Side-chain preferences of a minibinder against a Macro domain protein

The binder covers a surface where a short strand, two helices and a loop meet on a Macro domain-containing protein from Gammaproteobacteria. Valines and isoleucines form a nonpolar patch there, bordered by polar and charged residues, several of them acidic.

Target sequence: MLDVIHDDIFSTEVDAIVNPANVSLLRGGGLCGVIHKRAGIELENECKTIGRQEYGDVVITPSFGLSNCKHIIHACGPRWLDGKRGEVEQLELVHQNIMHIAYDNGLTSIAIPAISTGIYRFPVDQAAQIAITAIARQQQTKPIHVYFVLNELDKFNVYQAYKNQISVNCL

Starting binder, 65 residues: NPILKQVNGPTGYGVEKAVRQAKRLLARGKISPEEYRELVRQIEQKAAELSPEMLEVFREALAAR

This is the structural model for those sequences.
């Protein structure tokens, strides 16, 4: 029900991929920029109609030009400043809301990148612990297959270590 | 209306978010008080159509700050 994969998120076959979105929902840098480029202009036009979000919010759209998924979940993760401005709570909240919107839309599989750990500078160790714990806690009787997909080996190793830690503690 | 499209259940996130967004639009002057009341009424109607539980989520979200 929760796997960590060292791969390209566009190589996954899932009901939805998660876009590490900015609060404008418009094309940004990093993975967000690549998602918009691959999905095409129709995605940006859709996001314009939805409008500005708050940190911790998510929205769902069609996948448009992406062929590996049916939907995109746009997740507005926090920017890290000093950890004293609610960044931890906002990252937890955005992962909770990814699961809420996935359940509300009948999704059975999702791929999640390392939200907020790129340009937004969220420390990777803390981000992995928060993300994995929040996702595991939000699983219901009918579980969603969640894949944390990391293309950078160092982030993959951190996420995998926390996933392994949760599995041992549950046994 | 984009806000109404996101109203869904059963988790309640879509209902809660829709109310919060309506309040934000009013507070920022993006919609009039009349437009706000109509939007809130439409969110309430969709929540009621989903379930009694979603209508309760609506009421809690409306009462919150």
């Amino acid at each position: 029900m929760l796997d960590v994969i060292h791969d390209d998120i566009f190589s996954t076959e899932v009901d939805a991929i998660v876009n590490p979105a900015n609060v404008s929902l418009l094309r940004g840098g990093g993975l967000c920029g690549v998602i918009h480029k691959r999905a095409g202009i129709e995605l940006e036009n859709e996001c314009k109609t939805i409008g500005r979000q708050e940190y911790g919010d998510v929205v769902i759209t069609p996948s448009f030009g992406l062929s590996n998924c049916k939907h995109i979940i746009h997740a507005c993760g926090p920017r890290w400043l000093d950890g004293k401005r609610g960044e931890v709570e906002q990252l937890e909240l955005v992962h909770q809301n990814i699961m809420h919107i996935a359940y509300d839309n009948g999704l059975t599989s999702i791929a999640i990148p390392a939200i907020s750990t790129g340009i937004y500078r969220f420390p990777v160790d803390q981000a992995a612990q928060i993300a994995i714990t929040a996702i595991a806690r939000q699983q219901q009787t009918k579980p969603i297959h969640v894949y944390f997909v990391l293309n950078e080996l160092d982030k993959f190793n951190v996420y995998q270590a926390y996933k392994n830690q949760i599995s041992v503690n549950c046994l | 209306n984009p806000i109404l499209k996101q109203v869904n259940g059963p988790t309640g996130y879509g209902v809660e978010k829709a109310v919060r967004q309506a309040k934000r639009l009013l507070a920022r002057g993006k919609i009039s008080p009349e437009e706000y009341r109509e939007l809130v009424r439409q969110i309430e109607q969709k929540a009621a159509e989903l379930s009694p539980e979603m209508l309760e989520v609506f009421r809690e979200a409306l009462a919150a700050r």

The binder's opening loop touches the target at Thr49, His100 and Asp104, while its first helix lies along target residues Arg52 to Val58 and reaches Asn97. All structures and outcomes here come from computational prediction and assessment of the interface, with nothing measured experimentally. Every substitution is in the binder, and each mutant is compared with the template, the best design up to that point.

With isoleucine in place of Gln6 and serine in place of Pro10, predicted binding is improved. Gln6 only grazes the target's nonpolar patch, whereas Ile6 rests against Val59. Ser10 trades proline's packing on target Asp104 for a backbone hydrogen bond, plausibly because serine has the backbone NH that proline lacks. Either change could account for the gain, and both enter the template.

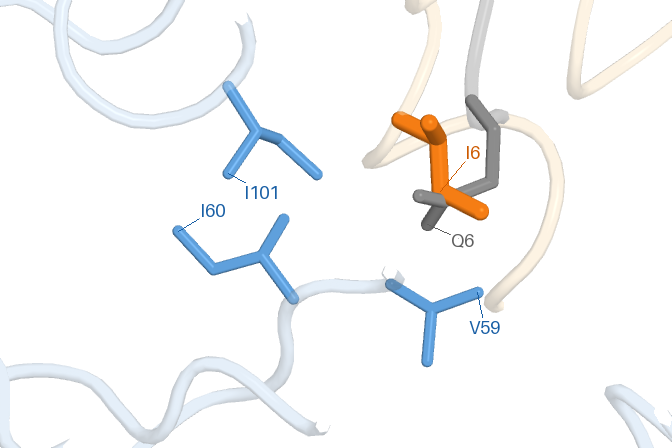
Isoleucine (orange) in place of binder Gln6 (gray), beside target Val59, Ile60 and Ile101 (blue). Only one of the repeated predictions is pictured each time, with dashes for its possible hydrogen bonds; the text follows the consensus of the predictions, so the two can differ.

A mutant with arginine in place of Lys5 and leucine in place of Gly14 scores far below the template. Arg5 keeps the salt bridge to target Glu46 and reaches Pro62, and Leu14 meets target Ile101 and Asp104. However, the binder's Ile3, Ile6 and Gly9 all lose contacts, so added bulk may be pushing the loop out of position.

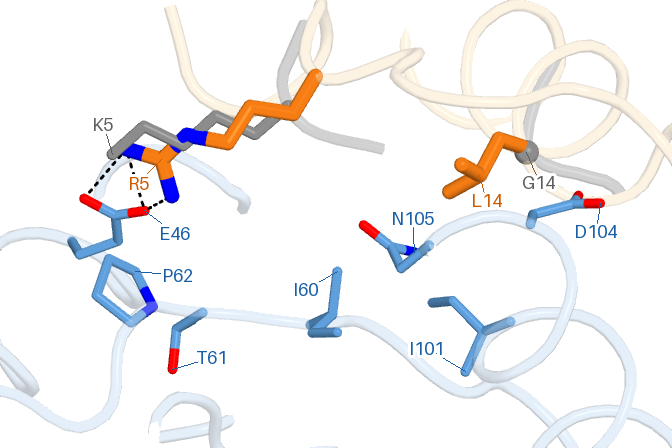
Arginine in place of Lys5 and leucine in place of Gly14, with target Glu46, Pro62, Ile101 and Asp104.

Asparagine in place of Pro2, valine in place of Ile3 and leucine in place of Lys17 send computed binding sharply down. Asn2 hydrogen-bonds to target Thr49 but leaves Glu46, and Val3 no longer reaches target Ile50. Leu17 cannot reproduce lysine's hydrogen bond to target Gln53 or its salt bridge to Asp57, which suggests a poor match for this polar edge.

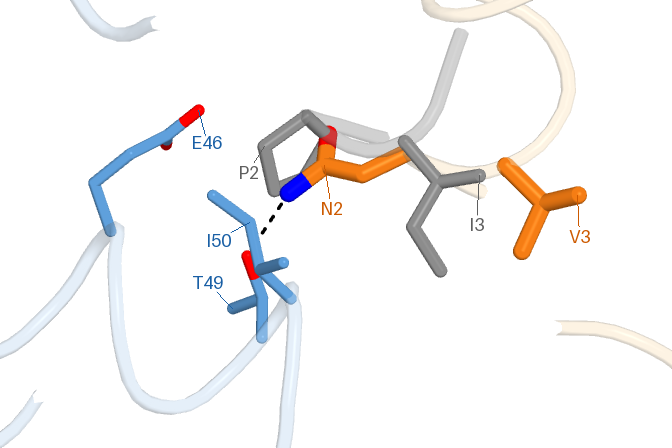
Asparagine in place of Pro2 and valine in place of Ile3, near target Glu46, Thr49 and Ile50.

Glutamate in place of Thr11, paired with serine in place of Leu25, greatly underperforms in silico, and the binder cannot be placed reliably. Thr11 hydrogen-bonds to target Asp104 through both backbone and side chain, so a carboxylate here would probably be repelled. Leu25 hardly meets the target, though serine could weaken its helix.

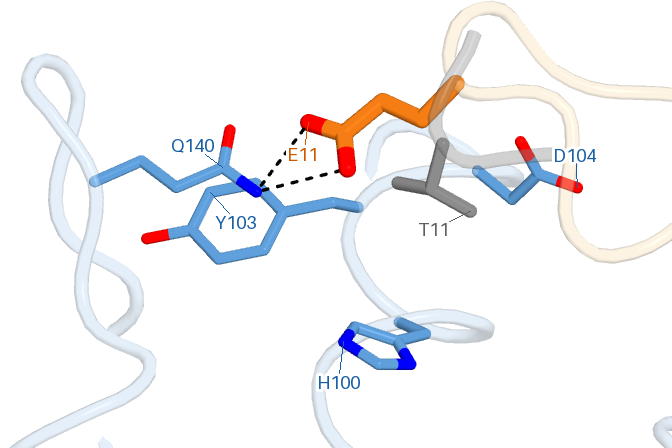
Glutamate in place of Thr11, near target His100, Tyr103 and Asp104.

With aspartate in place of Ile3 and arginine in place of Gly14, predicted binding is greatly reduced, and no dependable complex emerges. Aspartate removes a nonpolar partner for target Ile50. Gly14 lies close enough to target Asp104 for a backbone hydrogen bond, so arginine may be too large despite its complementary charge.

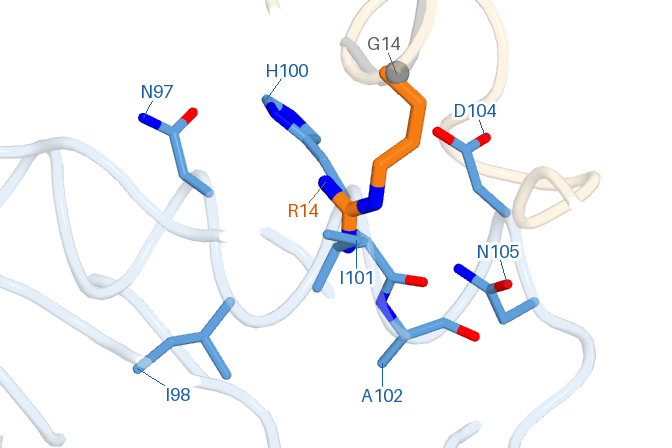
Arginine in place of Gly14, laid onto the template's pose near target His100, Ile101 and Asp104.

The mutant carrying glutamate in place of both Arg24 and Arg28 is expected to be a much weaker binder, and its position on the target is uncertain. In the template, Arg24 forms salt bridges with target Glu54 and Asp57, and Arg28 hydrogen-bonds to the backbone of target Arg52. Reversing the charges likely turns attraction to the acidic pair into repulsion.

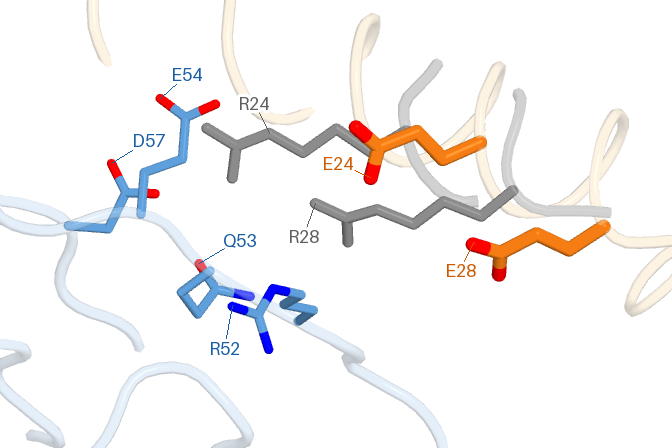
Glutamate in place of Arg24 and Arg28, with target Arg52, Glu54 and Asp57.

Arginine in place of Lys5, together with isoleucine in place of Gln21, outperforms the template in silico. Arg5 again adds contact with target Pro62 to the Glu46 salt bridge. Ile21 gives up hydrogen bonds to target Gln53 and the backbone of Ile50 and Arg52, and settles against Ile50, so nonpolar packing may be worth more here. Both substitutions are carried forward. Since Arg5 is tolerated, Leu14 becomes the likelier cause of the earlier drop.

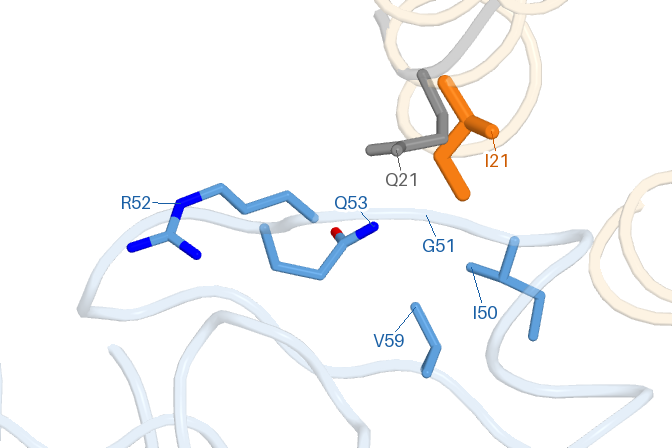
Isoleucine in place of Gln21, near target Ile50, Arg52 and Gln53.

With valine in place of Ile6 and isoleucine in place of Arg28, computed binding goes down steeply. The shorter Val6 loses target Val59, while Ile28 retains neither the packing nor the hydrogen bond with target Arg52. The binder's Arg24 also loses some of its hold on the target loop. Both positions appear to need reach.

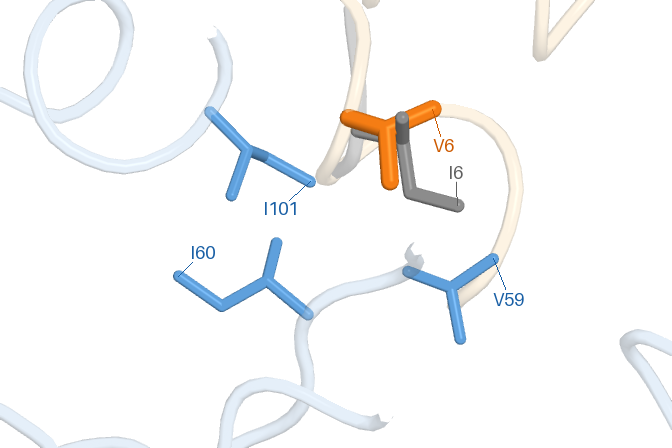
Valine in place of Ile6, beside target Val59, Ile60 and Ile101.

Combining glutamine in place of Pro2 with threonine in place of Tyr13 scores far below the template and leaves the binding mode unresolved. Pro2 normally lies against target Glu46, Thr49 and Ile50. Tyr13 fits among target Val58, Asn97, His100 and Ile101 and hydrogen-bonds to the Val58 backbone, a span that threonine is probably too short to cover.

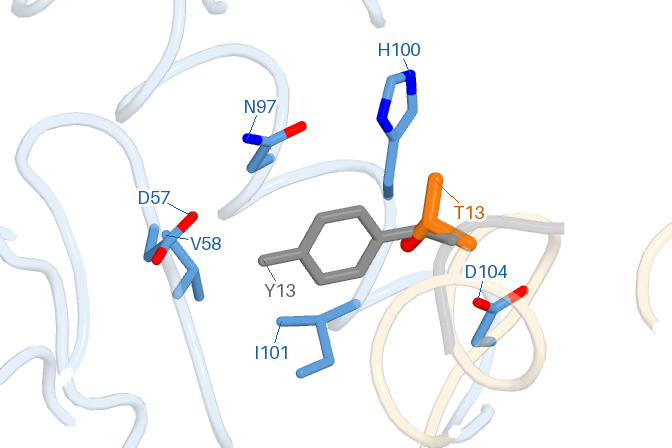
Threonine in place of Tyr13, laid onto the template's pose among target Val58, Asn97, His100 and Ile101.

Phenylalanine in place of Arg5 and methionine in place of Tyr13 greatly reduce predicted binding. With no trustworthy placement, the explanation rests on chemistry: phenylalanine cannot form a salt bridge with target Glu46, and methionine offers neither tyrosine's flat ring nor its hydroxyl.

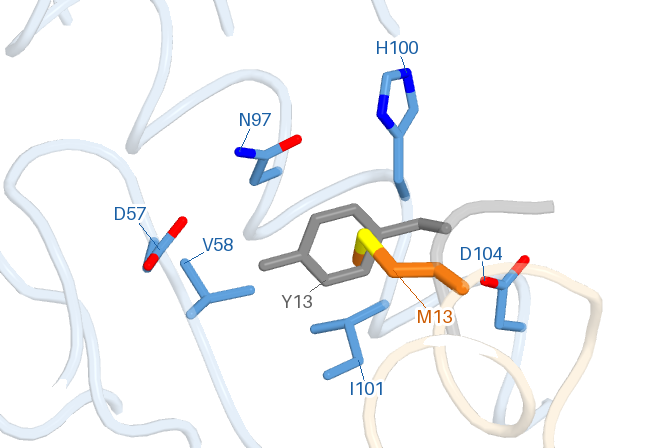
Methionine in place of Tyr13, among target Val58, Asn97, His100 and Ile101.

A mutant with leucine in place of Arg5 and methionine in place of Ile21 underperforms in silico by a wide margin. Leu5 loses target Glu46 and Pro62, and Met21 only skims target Ile50. The binder's loop also sheds contacts at Pro2, Ile6 and Gly9. Nonpolar character alone may be insufficient at position 21, where branched isoleucine seems to fit more closely.

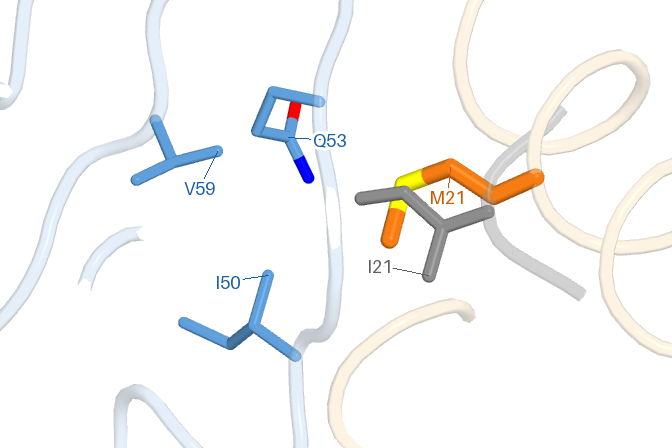
Methionine in place of Ile21, near target Ile50, Gln53 and Val59.

Aspartate in place of Asn8, again with methionine in place of Ile21, is expected to give a far weaker binder, and no arrangement is predicted with confidence. Asn8 sits against target Asp104 and hydrogen-bonds to Asn105. Aspartate would bring like charges together there, possibly compounding looser packing by Met21.

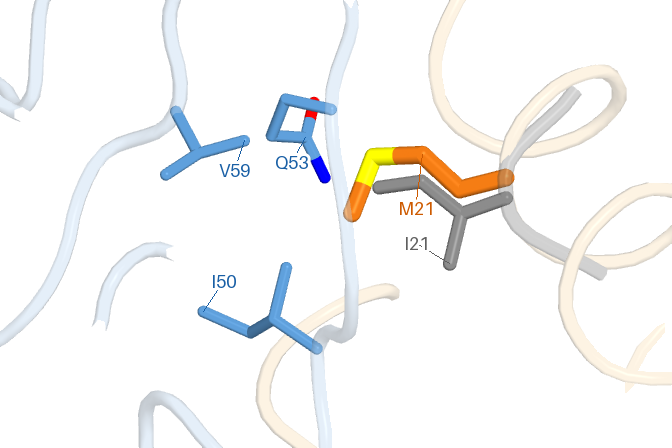
Methionine in place of Ile21, shown with target Ile50, Gln53 and Val59.

With glutamine in place of Ile6, glutamine in place of Lys17 and glutamate in place of Gln45, computed binding goes up. Gln6 now packs against target Val59 and hydrogen-bonds to the Ile60 backbone. It does neither in the starting design, so its value appears to depend on its surroundings. Gln17 exchanges lysine's contacts with target Asp57 and Val59 for a hydrogen bond to Gln53. Position 45, on the binder's second helix, has no lasting contact before or after, so contacts cannot explain any part it plays. All three substitutions join the template.

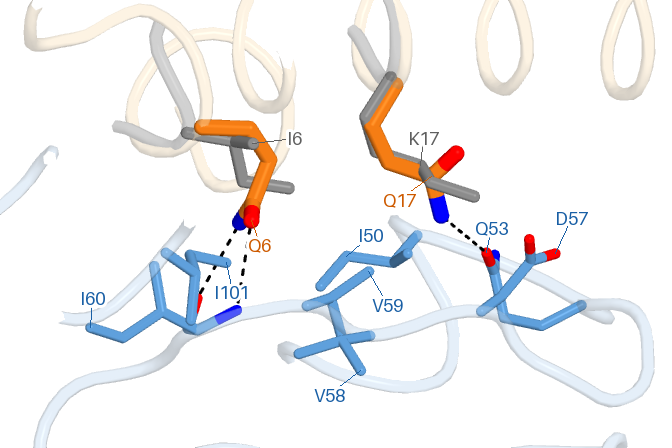
Glutamine in place of Lys17 and Ile6, with target Gln53, Asp57, Val59 and Ile60.

The pairing of glutamate in place of Gln6 and phenylalanine in place of Tyr13 scores far lower, without a reliable docked structure. Each substitution removes a side-chain hydrogen-bond donor facing the target's strand backbone, at Ile60 and Val58 respectively. A charge beside nonpolar target Val59 may add to the cost.

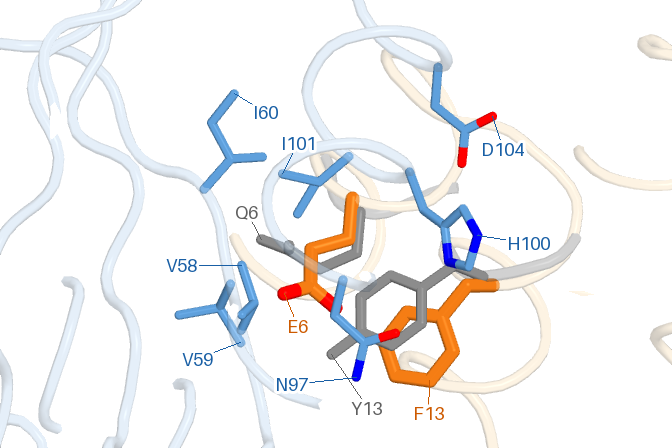
Phenylalanine in place of Tyr13 and glutamate in place of Gln6, laid onto the template's pose near target Val58, Val59 and Ile60.

With methionine in place of Arg5 and phenylalanine in place of Tyr13, predicted binding is reduced. Phe13 preserves the ring's packing but loses the hydrogen bond to target Val58, and Met5 keeps target Pro62 but loses Glu46 and Thr61. The milder decline suggests that the ring does part of tyrosine's job, although the costs of the missing hydroxyl and charge cannot be separated.

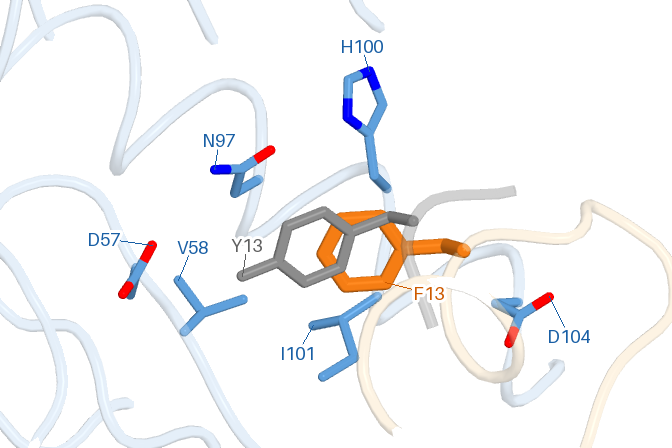
Phenylalanine in place of Tyr13, among target Val58, Asn97, His100 and Ile101.

Proline in place of Arg5 and aspartate in place of Tyr13 yield a mutant that heavily underperforms in silico and has no well-defined position. Proline removes the salt bridge to target Glu46 and may distort the loop. Aspartate puts a short, charged group where a ring lay against target Val58 and Ile101.

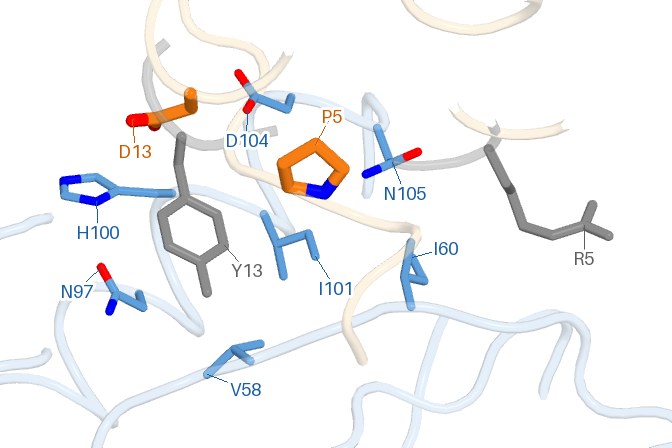
Aspartate in place of Tyr13 and proline in place of Arg5, laid onto the template's pose near target Val58, Ile60 and Ile101.

With histidine in place of Pro2 and tyrosine in place of both Asn8 and Thr11, computed binding goes far down, and the modelled complex is unreliable. Asn8 and Thr11 make close hydrogen bonds to target Asn105 and Asp104, while Pro2 rests on the target helix around Thr49. Aromatic rings probably crowd these compact sites.

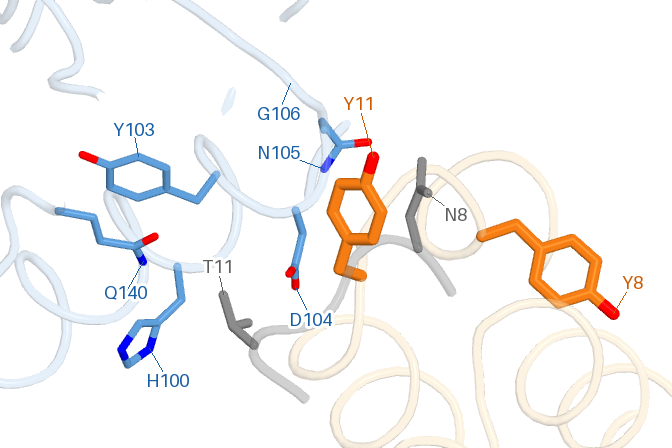
Tyrosine in place of Thr11 and Asn8, laid onto the template's pose near target His100, Asp104 and Asn105.

Arginine in place of Gly12 and glutamate in place of Gln17 make for a much weaker predicted binder. Arg12 finds no stable partner. Glu17 touches target Val59 but loses the bond to Gln53 and sits near Asp57, where repulsion is likely. The binder's Asn8 and Gly9 also lose contacts with target Asp104, perhaps because the loop needs glycine's flexibility at position 12.

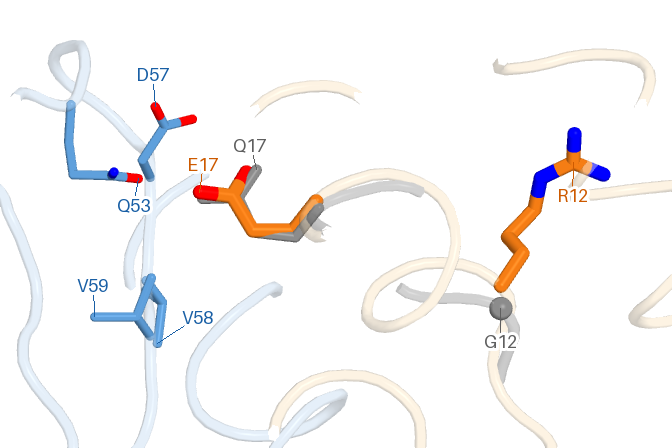
Glutamate in place of Gln17 and arginine in place of Gly12, with target Gln53, Asp57 and Val59.

A mutant with methionine in place of Arg5, tyrosine in place of Asn8 and isoleucine in place of Arg28 scores far below the template. Met5 and Tyr8 still lie against the target but lose the salt bridge to its Glu46 and the hydrogen bond to its Asn105. Ile28 lets go of target Arg52. Packing apparently does not compensate for these polar links.

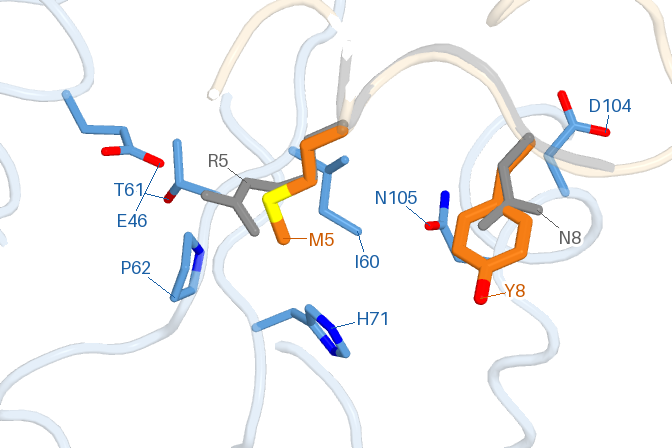
Methionine in place of Arg5 and tyrosine in place of Asn8, with target Glu46, Pro62, Asp104 and Asn105.

The best design overall has arginine in place of Lys5, serine in place of Pro10, glutamine in place of Lys17, isoleucine in place of Gln21 and glutamate in place of Gln45, with position 6 back at glutamine. It scores far above the starting design, and its interface is predicted with confidence.

Final sequence: NPILRQVNGSTGYGVEQAVRIAKRLLARGKISPEEYRELVRQIEEKAAELSPEMLEVFREALAAR

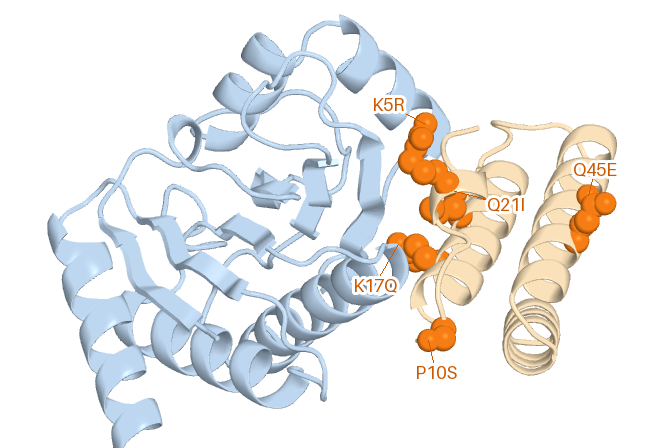
The final complex, with the target pale blue, the binder pale orange and side chains that differ from the start as orange spheres.

Because substitutions come in groups, the preference at any one position is an inference. In the binder's loop, the predictions favor Pro2 against the target helix, a long positive side chain at 5 for target Glu46, and glutamine or isoleucine at 6 to reach target Val59. They also favor compact residues around target Asp104, with Asn8 beside it and Gly9, Ser10, Thr11 and Gly14 hydrogen-bonding to it through their backbones.

Along the binder's first helix, the predictions favor tyrosine at 13 for its ring and hydroxyl, a hydrogen-bond donor such as glutamine at 17, isoleucine at 21 against target Ile50, and arginines at 24 and 28 for the target's acidic edge and Arg52 backbone. They disfavor acidic side chains facing target Glu54, Asp57 or Asp104, bulk at binder positions 8, 11, 12 and 14, and nonpolar replacements for the arginines at 5 and 28.